Scientist: The target is a MarR family winged helix-turn-helix transcriptional regulator from Devosiaceae: MSNSMSALRRLIRANLLFIDHQREINAALMNTFLGVATYCNDPDIKDPLSIKELAKRLDLAPSTVSRHLRYLGHWQRKGVPGMGLVETMRSPHDDRAKHVRLTPEGEALLVRLMRILD

The starting binder is a nanobody: EVQLVESGGGLVQPGGSLRLSCTASGMGFRIVAMGWYRQAPGNQRELAATIFRNGEIEYADSVKGRFTISRDKNTVYLQMNSLKPEDTAVYYCHLIISRYYRKFEQYWGQGTQVTVSS

Predicted structure:
Amino acid sequence: MSNSMSALRRLIRANLLFIDHQREINAALMNTFLGVATYCNDPDIKDPLSIKELAKRLDLAPSTVSRHLRYLGHWQRKGVPGMGLVETMRSPHDDRAKHVRLTPEGEALLVRLMRILD
Amino acid sequence: EVQLVESGGGLVQPGGSLRLSCTASGMGFRIVAMGWYRQAPGNQRELAATIFRNGEIEYADSVKGRFTISRDKNTVYLQMNSLKPEDTAVYYCHLIISRYYRKFEQYWGQGTQVTVSS
Repeated sequence: MSNSMSALRRLIRANLLFIDHQREINAALMNTFLGVATYCNDPDIKDPLSIKELAKRLDLAPSTVSRHLRYLGHWQRKGVPGMGLVETMRSPHDDRAKHVRLTPEGEALLVRLMRILD
Repeated sequence: EVQLVESGGGLVQPGGSLRLSCTASGMGFRIVAMGWYRQAPGNQRELAATIFRNGEIEYADSVKGRFTISRDKNTVYLQMNSLKPEDTAVYYCHLIISRYYRKFEQYWGQGTQVTVSS
């Protein structure tokens, strides 16, 4: 029982880290960030996951993931800053392919989350 | 292969100062975070200070204002001033790295003893 309550407290603290970045963040947007951290940095993947493949793993529509990546990225839309936690870059093996990685700000958030959940 | 080399520990009187250093060696990675954890006998290892790739710094409350962390490329330094007997511990360099398309990896130094005693 105490281990279960400790886990719930850790989850609360993890959620508060996201809320500190965005007061009205929702679970799907949080999962898109976690999906980038988990699946787009996988050392066993030579080609990064496409947005379509990331969306499939998250059980979200690709359009939803694209919108989330804008919110998490540098710009939500022209003139409106995003959270600055992720960035899109072109694949070194295919100029038309794009992939997503964490920014240094996203890396810091992930480290803090991992410390809480450890 | 990633290796950490620590130095700078020792015995010091209360009110004294020590400077720890830690150098990460190896190829093919980006440093996400570097810092120091400490462990006194019978206690859990605890964070003392971390510096992130984005420049953010975190200190444990017990060391704020007395310890200063800084980084130059692959070397992190911890300047410890106004040392107290409760700062006595083994200090472990902690490194978090990423490689392109890889998960974060953690590495620990072998530890350096800091003893604050009359």

Where do they meet?

Colleague: Mainly along the target helix from P104 to R115. Binder F52, I96 and F104 gather around target V111, flanked by salt bridges to target E107, R112 and R115, while CDR3 pairs with the target backbone at N41 and D42. All structures here are computed, and each mutation's effect is inferred from those predictions rather than measured.

Scientist: What does S98->R + R99->Y + K103->Q do in CDR3? Only K103 reaches the target, grazing N41.

Colleague: It comes out behind in the prediction. The binder has no reliable placement, so contacts cannot say why. The starting design remains the parent, the best so far, on which mutations are made.

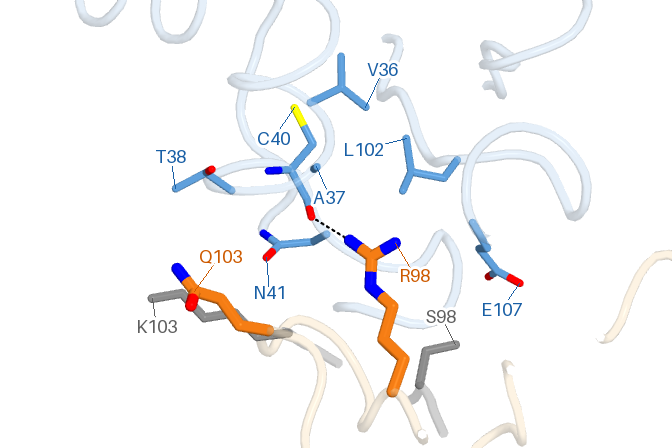
S98->R + K103->Q near target T38, N41 and E107, with old side chains gray, new ones orange and target residues blue. Dashes in these pictures mark polar contacts in a single prediction; a bond that most other predictions lack is treated as absent in the text.

Scientist: And N54->D + Y100->T? N54 in CDR2 rests on target P104, while Y100 has no consistent partner.

Colleague: The calculation strongly disfavors it and settles on no pose. Aspartate may be repelled by nearby target E105, but neither mutation is isolated.

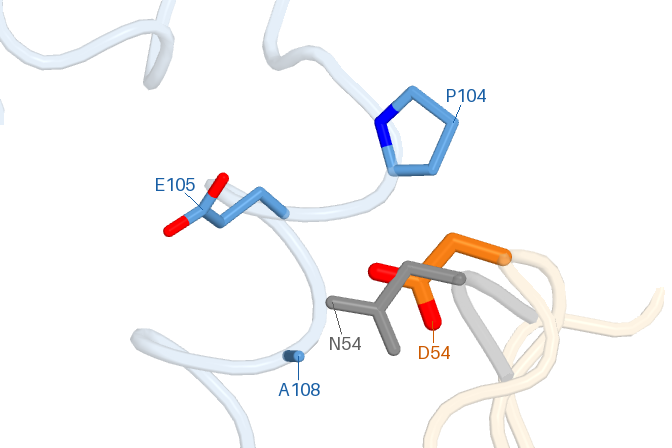
N54->D beside target P104, E105 and A108.

Scientist: F52->G + N54->Q changes that same P104 contact, plus the CDR2 ring covering target A108, V111 and R112.

Colleague: That falls far behind, with no dependable pose. Glycine probably leaves the helix face uncovered, though glutamine could contribute.

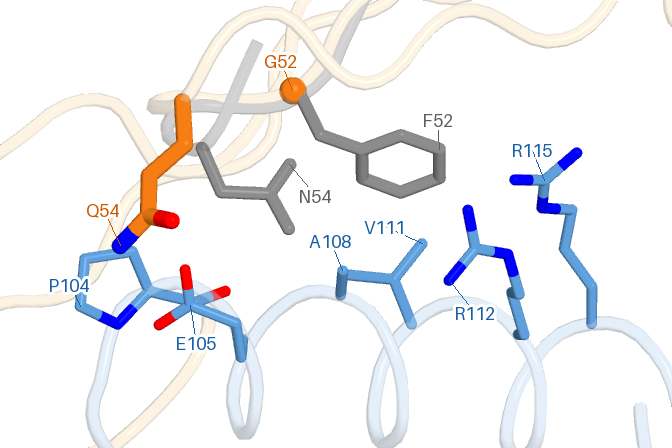
F52->G + N54->Q overlaid on the parent's pose, near target P104, A108, V111 and R112.

Scientist: What about F52->Y + I96->V? Both old side chains lie against target V111.

Colleague: This comes out ahead and becomes the parent. Y52 keeps the ring's packing and adds a hydrogen bond to target R115, while V96 meets target V111 and M114. Binder A33 and Y37 gain contacts with target V111 and R115 respectively, and binder F104 trades target V111 for L102. The hydroxyl and the smaller valine may together seat the helix more snugly.

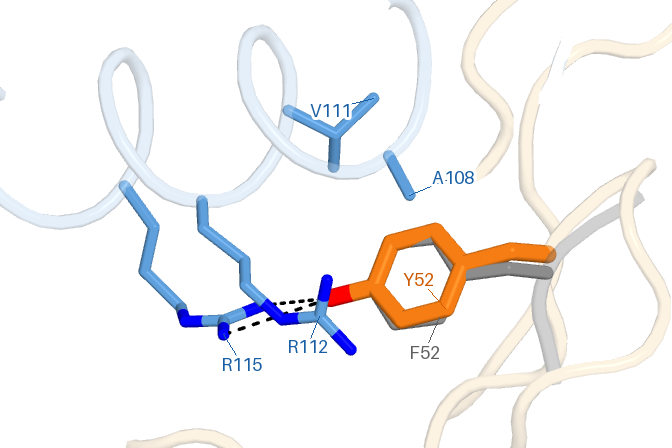
F52->Y with target A108, V111, R112 and R115.

Scientist: In this parent, Y100 leans on target D44. How does Y100->R fare?

Colleague: The prediction is about level, so the parent stays. Arginine forms a salt bridge with D44, perhaps worth no more than the ring contact it replaces.

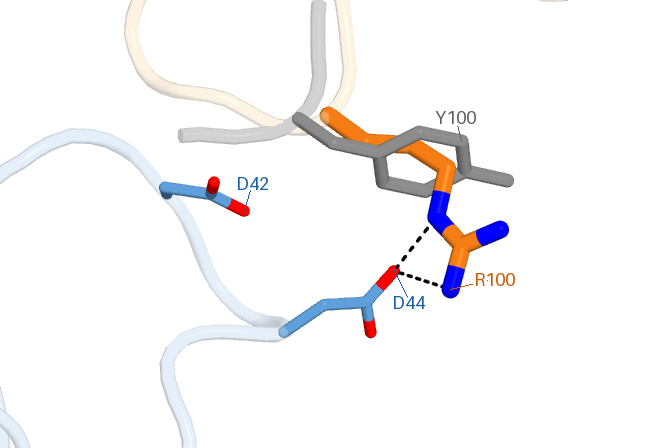
Y100->R near target D42 and D44.

Scientist: And Y52->I, replacing the tyrosine that spans target A108, V111, R112 and R115?

Colleague: It is heavily disfavored. Isoleucine holds only A108, and a new hydrogen bond from binder Y37 to target R115 does not compensate. Hydrophobicity alone seems insufficient without a ring's reach.

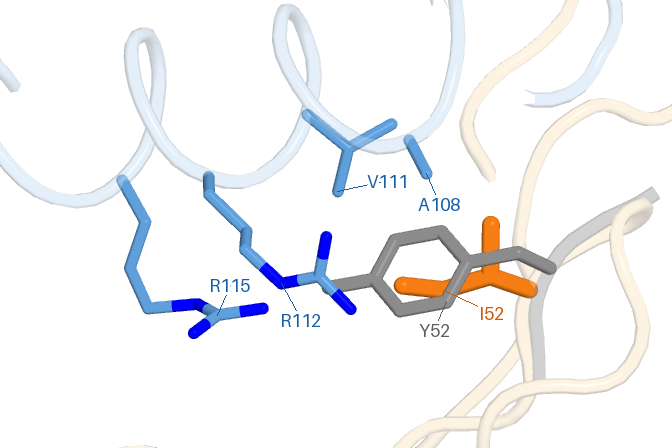
Y52->I facing target A108, V111, R112 and R115.

Scientist: Take T50->V + Y52->E + N54->D. In CDR2, T50 brushes target R115, Y52 covers the helix, and N54 meets target P104.

Colleague: The design lands far behind, without a trustworthy pose. Losing the ring and adding carboxylates beside a partly nonpolar surface are both plausible causes.

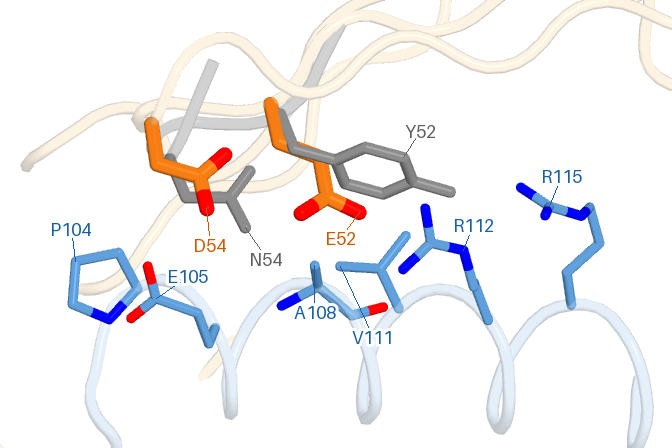
Y52->E + N54->D overlaid on the parent's pose, along target P104, E105, V111 and R115.

Scientist: Y52->F + V96->I + F104->L restores two starting residues around target V111 and changes the ring touching target N41, L102 and L110.

Colleague: The calculation disfavors it. Position 52 loses its bond to target R115, position 96 loses target M114, and leucine keeps only L110. Binder A33 and L47 also lose contacts, so thinner packing overall may be responsible.

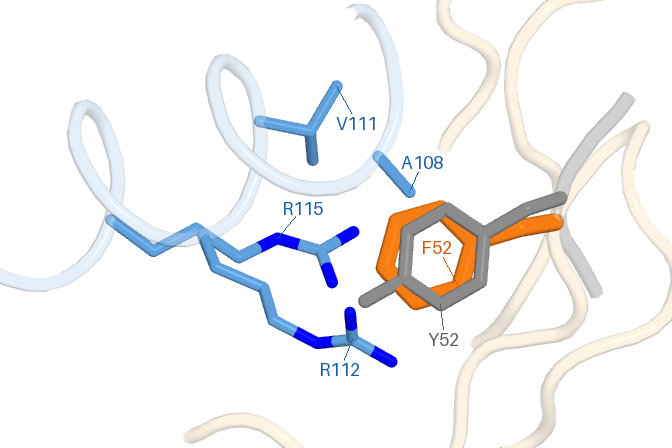
Y52->F against target A108, V111, R112 and R115.

Scientist: What of Y52->F + S98->T + Y101->G? Y52 bonds to target R115, S98 has no regular contact, and Y101 makes a backbone hydrogen bond with target D42.

Colleague: It comes out behind. T98 remains unengaged, G101 only skims target N41, and F52 packs without bonding to R115, although binder Y37 now does. Either lost bond could matter.

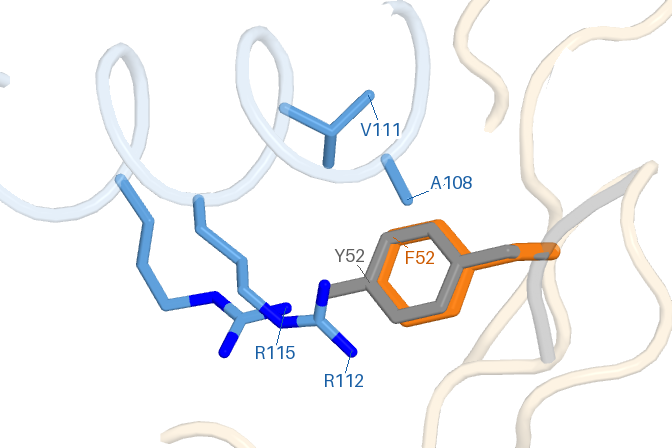
Y52->F beside target A108, V111, R112 and R115.

Scientist: And T50->S alone, given how lightly threonine touches target R115?

Colleague: The prediction puts it behind the parent. Serine makes no lasting contact. Threonine's methyl might support neighboring side chains or the strand, but the contacts explain little.

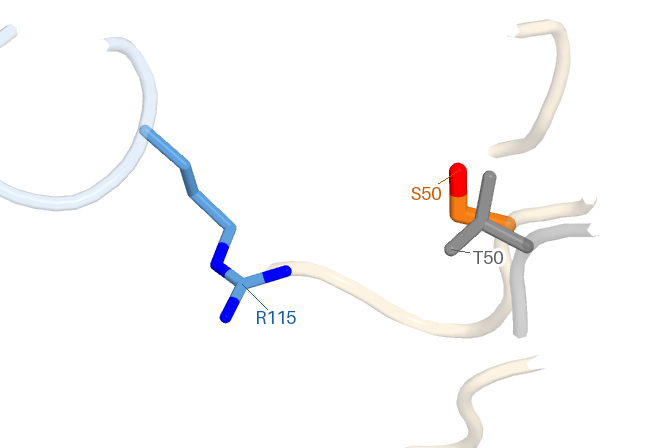
T50->S near target R115.

Scientist: Consider T50->H + R53->K + Y101->F. T50 borders target R115, R53 rests on target P104 and pairs with E107, and Y101 bonds to target D42.

Colleague: That is strongly disfavored, and the pose is uncertain. Histidine may crowd R115, or lysine may poorly replace arginine's broad, flat tip.

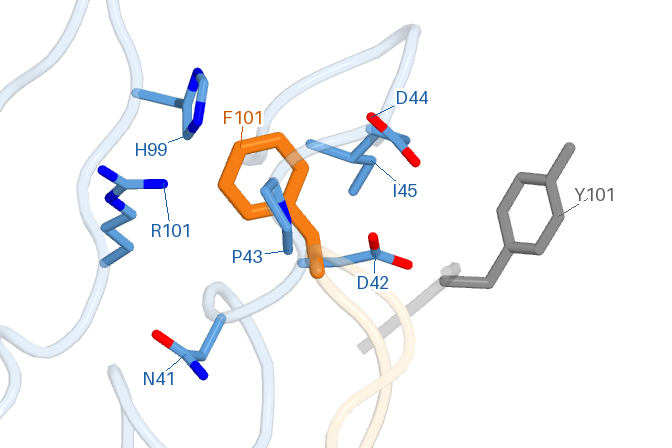
Y101->F overlaid on the parent's pose, near target N41, D42, P43 and D44.

Scientist: What about just Y52->F + Y101->G, at the residues bonding to target R115 and D42?

Colleague: It trails the parent. Glycine keeps the backbone bond, while F52 retains its packing but cedes the R115 bond to binder Y37. That points toward the missing hydroxyl, without isolating it.

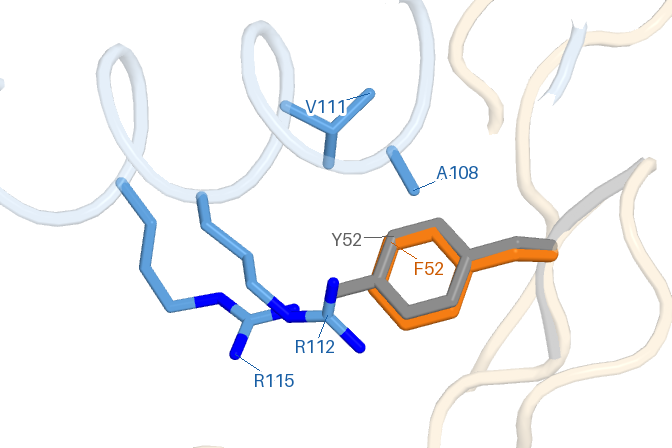
Y52->F among target A108, V111, R112 and R115.

Scientist: How about Y100->P + Y101->G + F104->Y in CDR3? The tyrosines contact target D44 and D42, and F104 sits against target N41, L102 and L110.

Colleague: The calculation favors it, and all three carry forward. P100 has no stable contact and G101 only brushes the target loop. Y104 keeps the ring's packing and hydrogen-bonds to target N41 and E107. Its hydroxyl plausibly suits the polar rim of this leucine patch, though a reshaped CDR3 may also help.

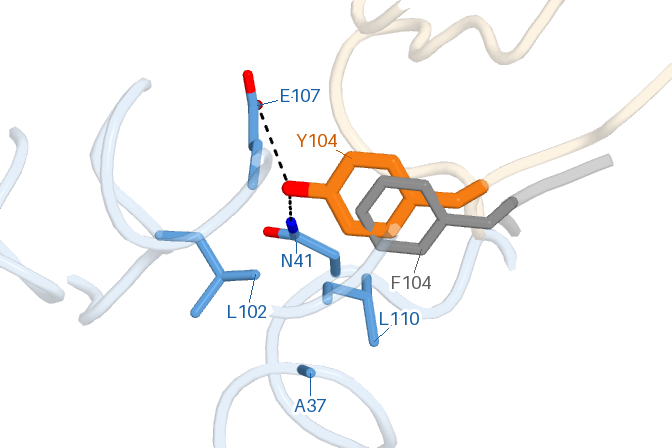
F104->Y with target N41, L102, E107 and L110.

Scientist: And Y52->W + R53->L + K103->L? Y52 covers the helix, R53 pairs with target E107, and K103 now bonds backbone to backbone with target N41.

Colleague: It drops far behind, with no convincing placement. Leucine cannot form the E107 salt bridge, and tryptophan may be too bulky, but their effects are inseparable here.

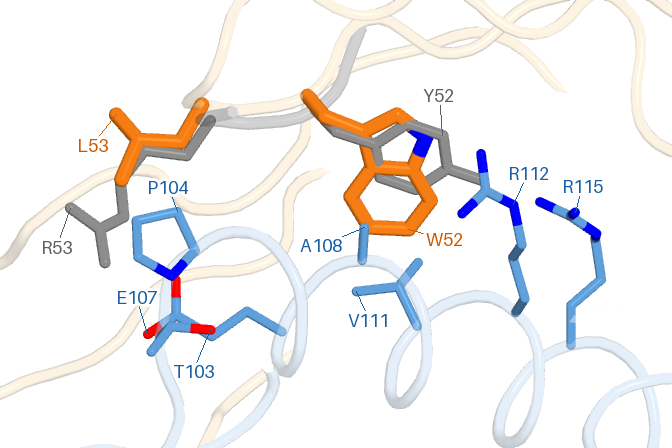
Y52->W + R53->L overlaid on the parent's pose, near target P104, E107, V111 and R115.

Scientist: S98 now just grazes target E107. What does S98->K do?

Colleague: It comes out ahead, giving a new parent. Lysine only brushes target C40 and D42, but binder R30 in CDR1 gains salt bridges to target D42 and E107. The benefit may be indirect, through loop positioning near these acids. Arginine here was part of a disfavored design, so positive charge is no guarantee.

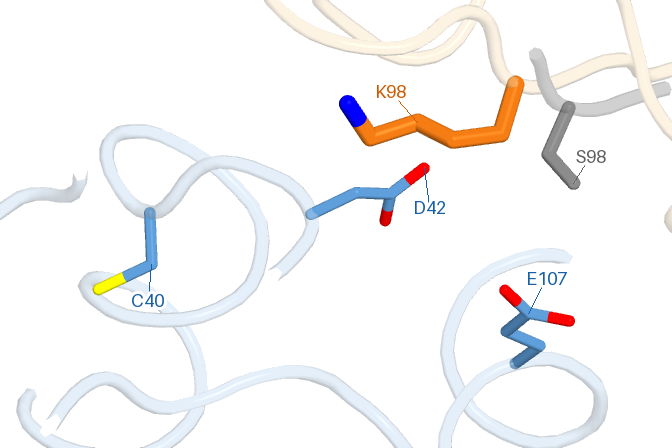
S98->K near target C40, D42 and E107.

Scientist: What about E58->D + Y104->R? E58 in CDR2 pairs with target R112 and R115, while Y104 lies on target L102 and L110 and bonds to E107.

Colleague: The calculation heavily disfavors it. D58 keeps both salt bridges, and R104 forms one with E107 but loses L102. Losing aromatic packing seems the likelier cost, though the shorter acid may contribute.

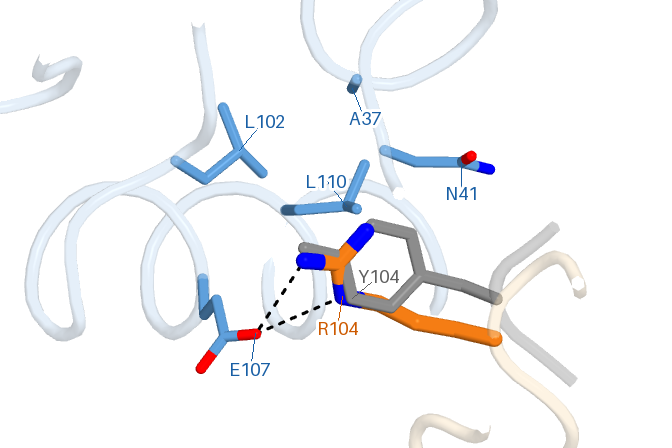
Y104->R beside target N41, L102, E107 and L110.

Scientist: And K103->P? In this parent, lysine hydrogen-bonds to the backbone of target T38.

Colleague: The prediction is essentially unchanged, and the parent is kept. Proline has no persistent contact, suggesting that this bond is dispensable.

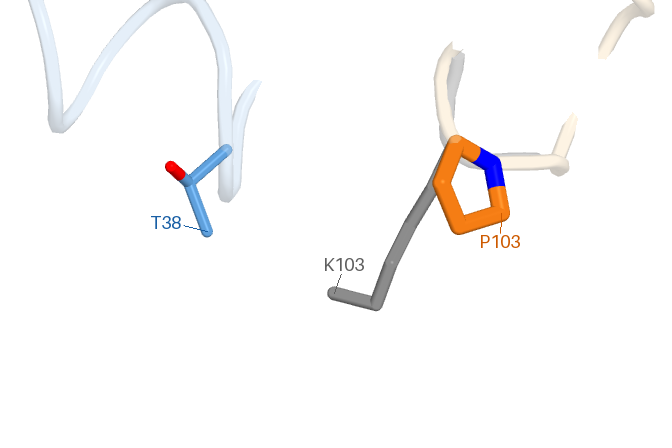
K103->P near target T38.

Scientist: How does R30->Q + R53->K + E56->M fare? R30 pairs with target D42 and E107, R53 with target E107, and E56 with target R112.

Colleague: It comes out far behind. Q30 disengages, K53 keeps its salt bridge but leaves target P104, and M56 merely skims target A108. Binder Y52 also loses target R112 and R115. New contacts with target M114 do not compensate, so the charged pairs probably help position the central packing.

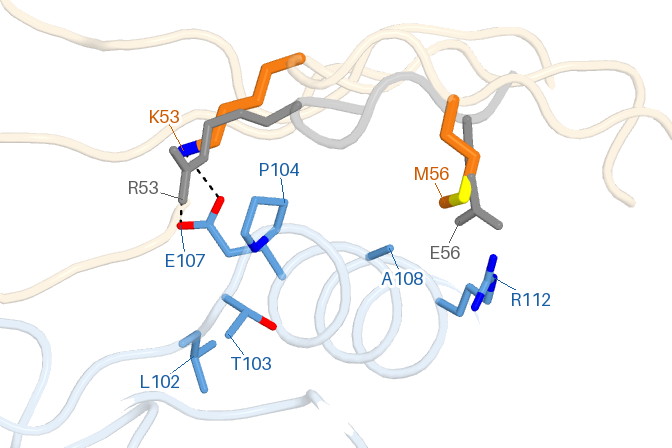
R53->K + E56->M with target P104, E107, A108 and R112.

Scientist: Which design is best overall?

Colleague: The one carrying F52->Y + I96->V + S98->K + Y100->P + Y101->G + F104->Y, which has a confidently predicted interface and stands far ahead of the start: EVQLVESGGGLVQPGGSLRLSCTASGMGFRIVAMGWYRQAPGNQRELAATIYRNGEIEYADSVKGRFTISRDKNTVYLQMNSLKPEDTAVYYCHLVIKRPGRKYEQYWGQGTQVTVSS

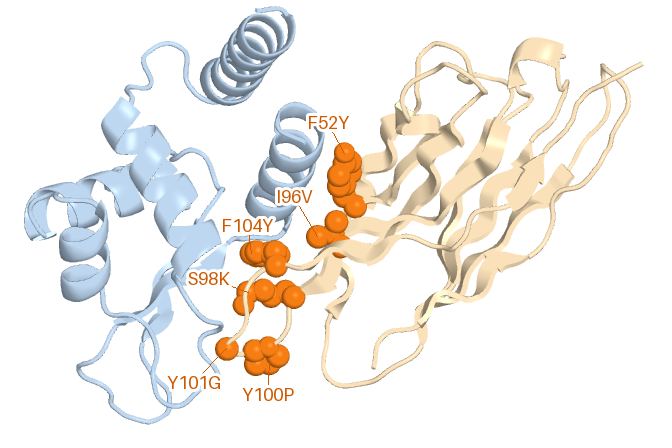
The final complex, with the target pale blue, the binder pale orange and side chains that differ from the start as orange spheres.

Scientist: So what does this target want from a binder?

Colleague: The predictions favor two tyrosines on its helix: binder Y52 covering target A108, V111 and R112 while bonding to R115, and binder Y104 covering target L102 and L110 while bonding to E107. Between them, the small nonpolar binder residues A33 and V96 meet target V111.

Around that core they favor complementary charges, with binder R30 and R53 facing target E107, and binder E56 and E58 facing the target's arginines. Threonine is preferred to serine at binder position 50, and lysine to serine at 98, while 100, 101 and 103 appear more tolerant. They argue against removing either ring, and, on evidence from combined mutations only, against aspartate at 54 or giving up the flanking salt bridges.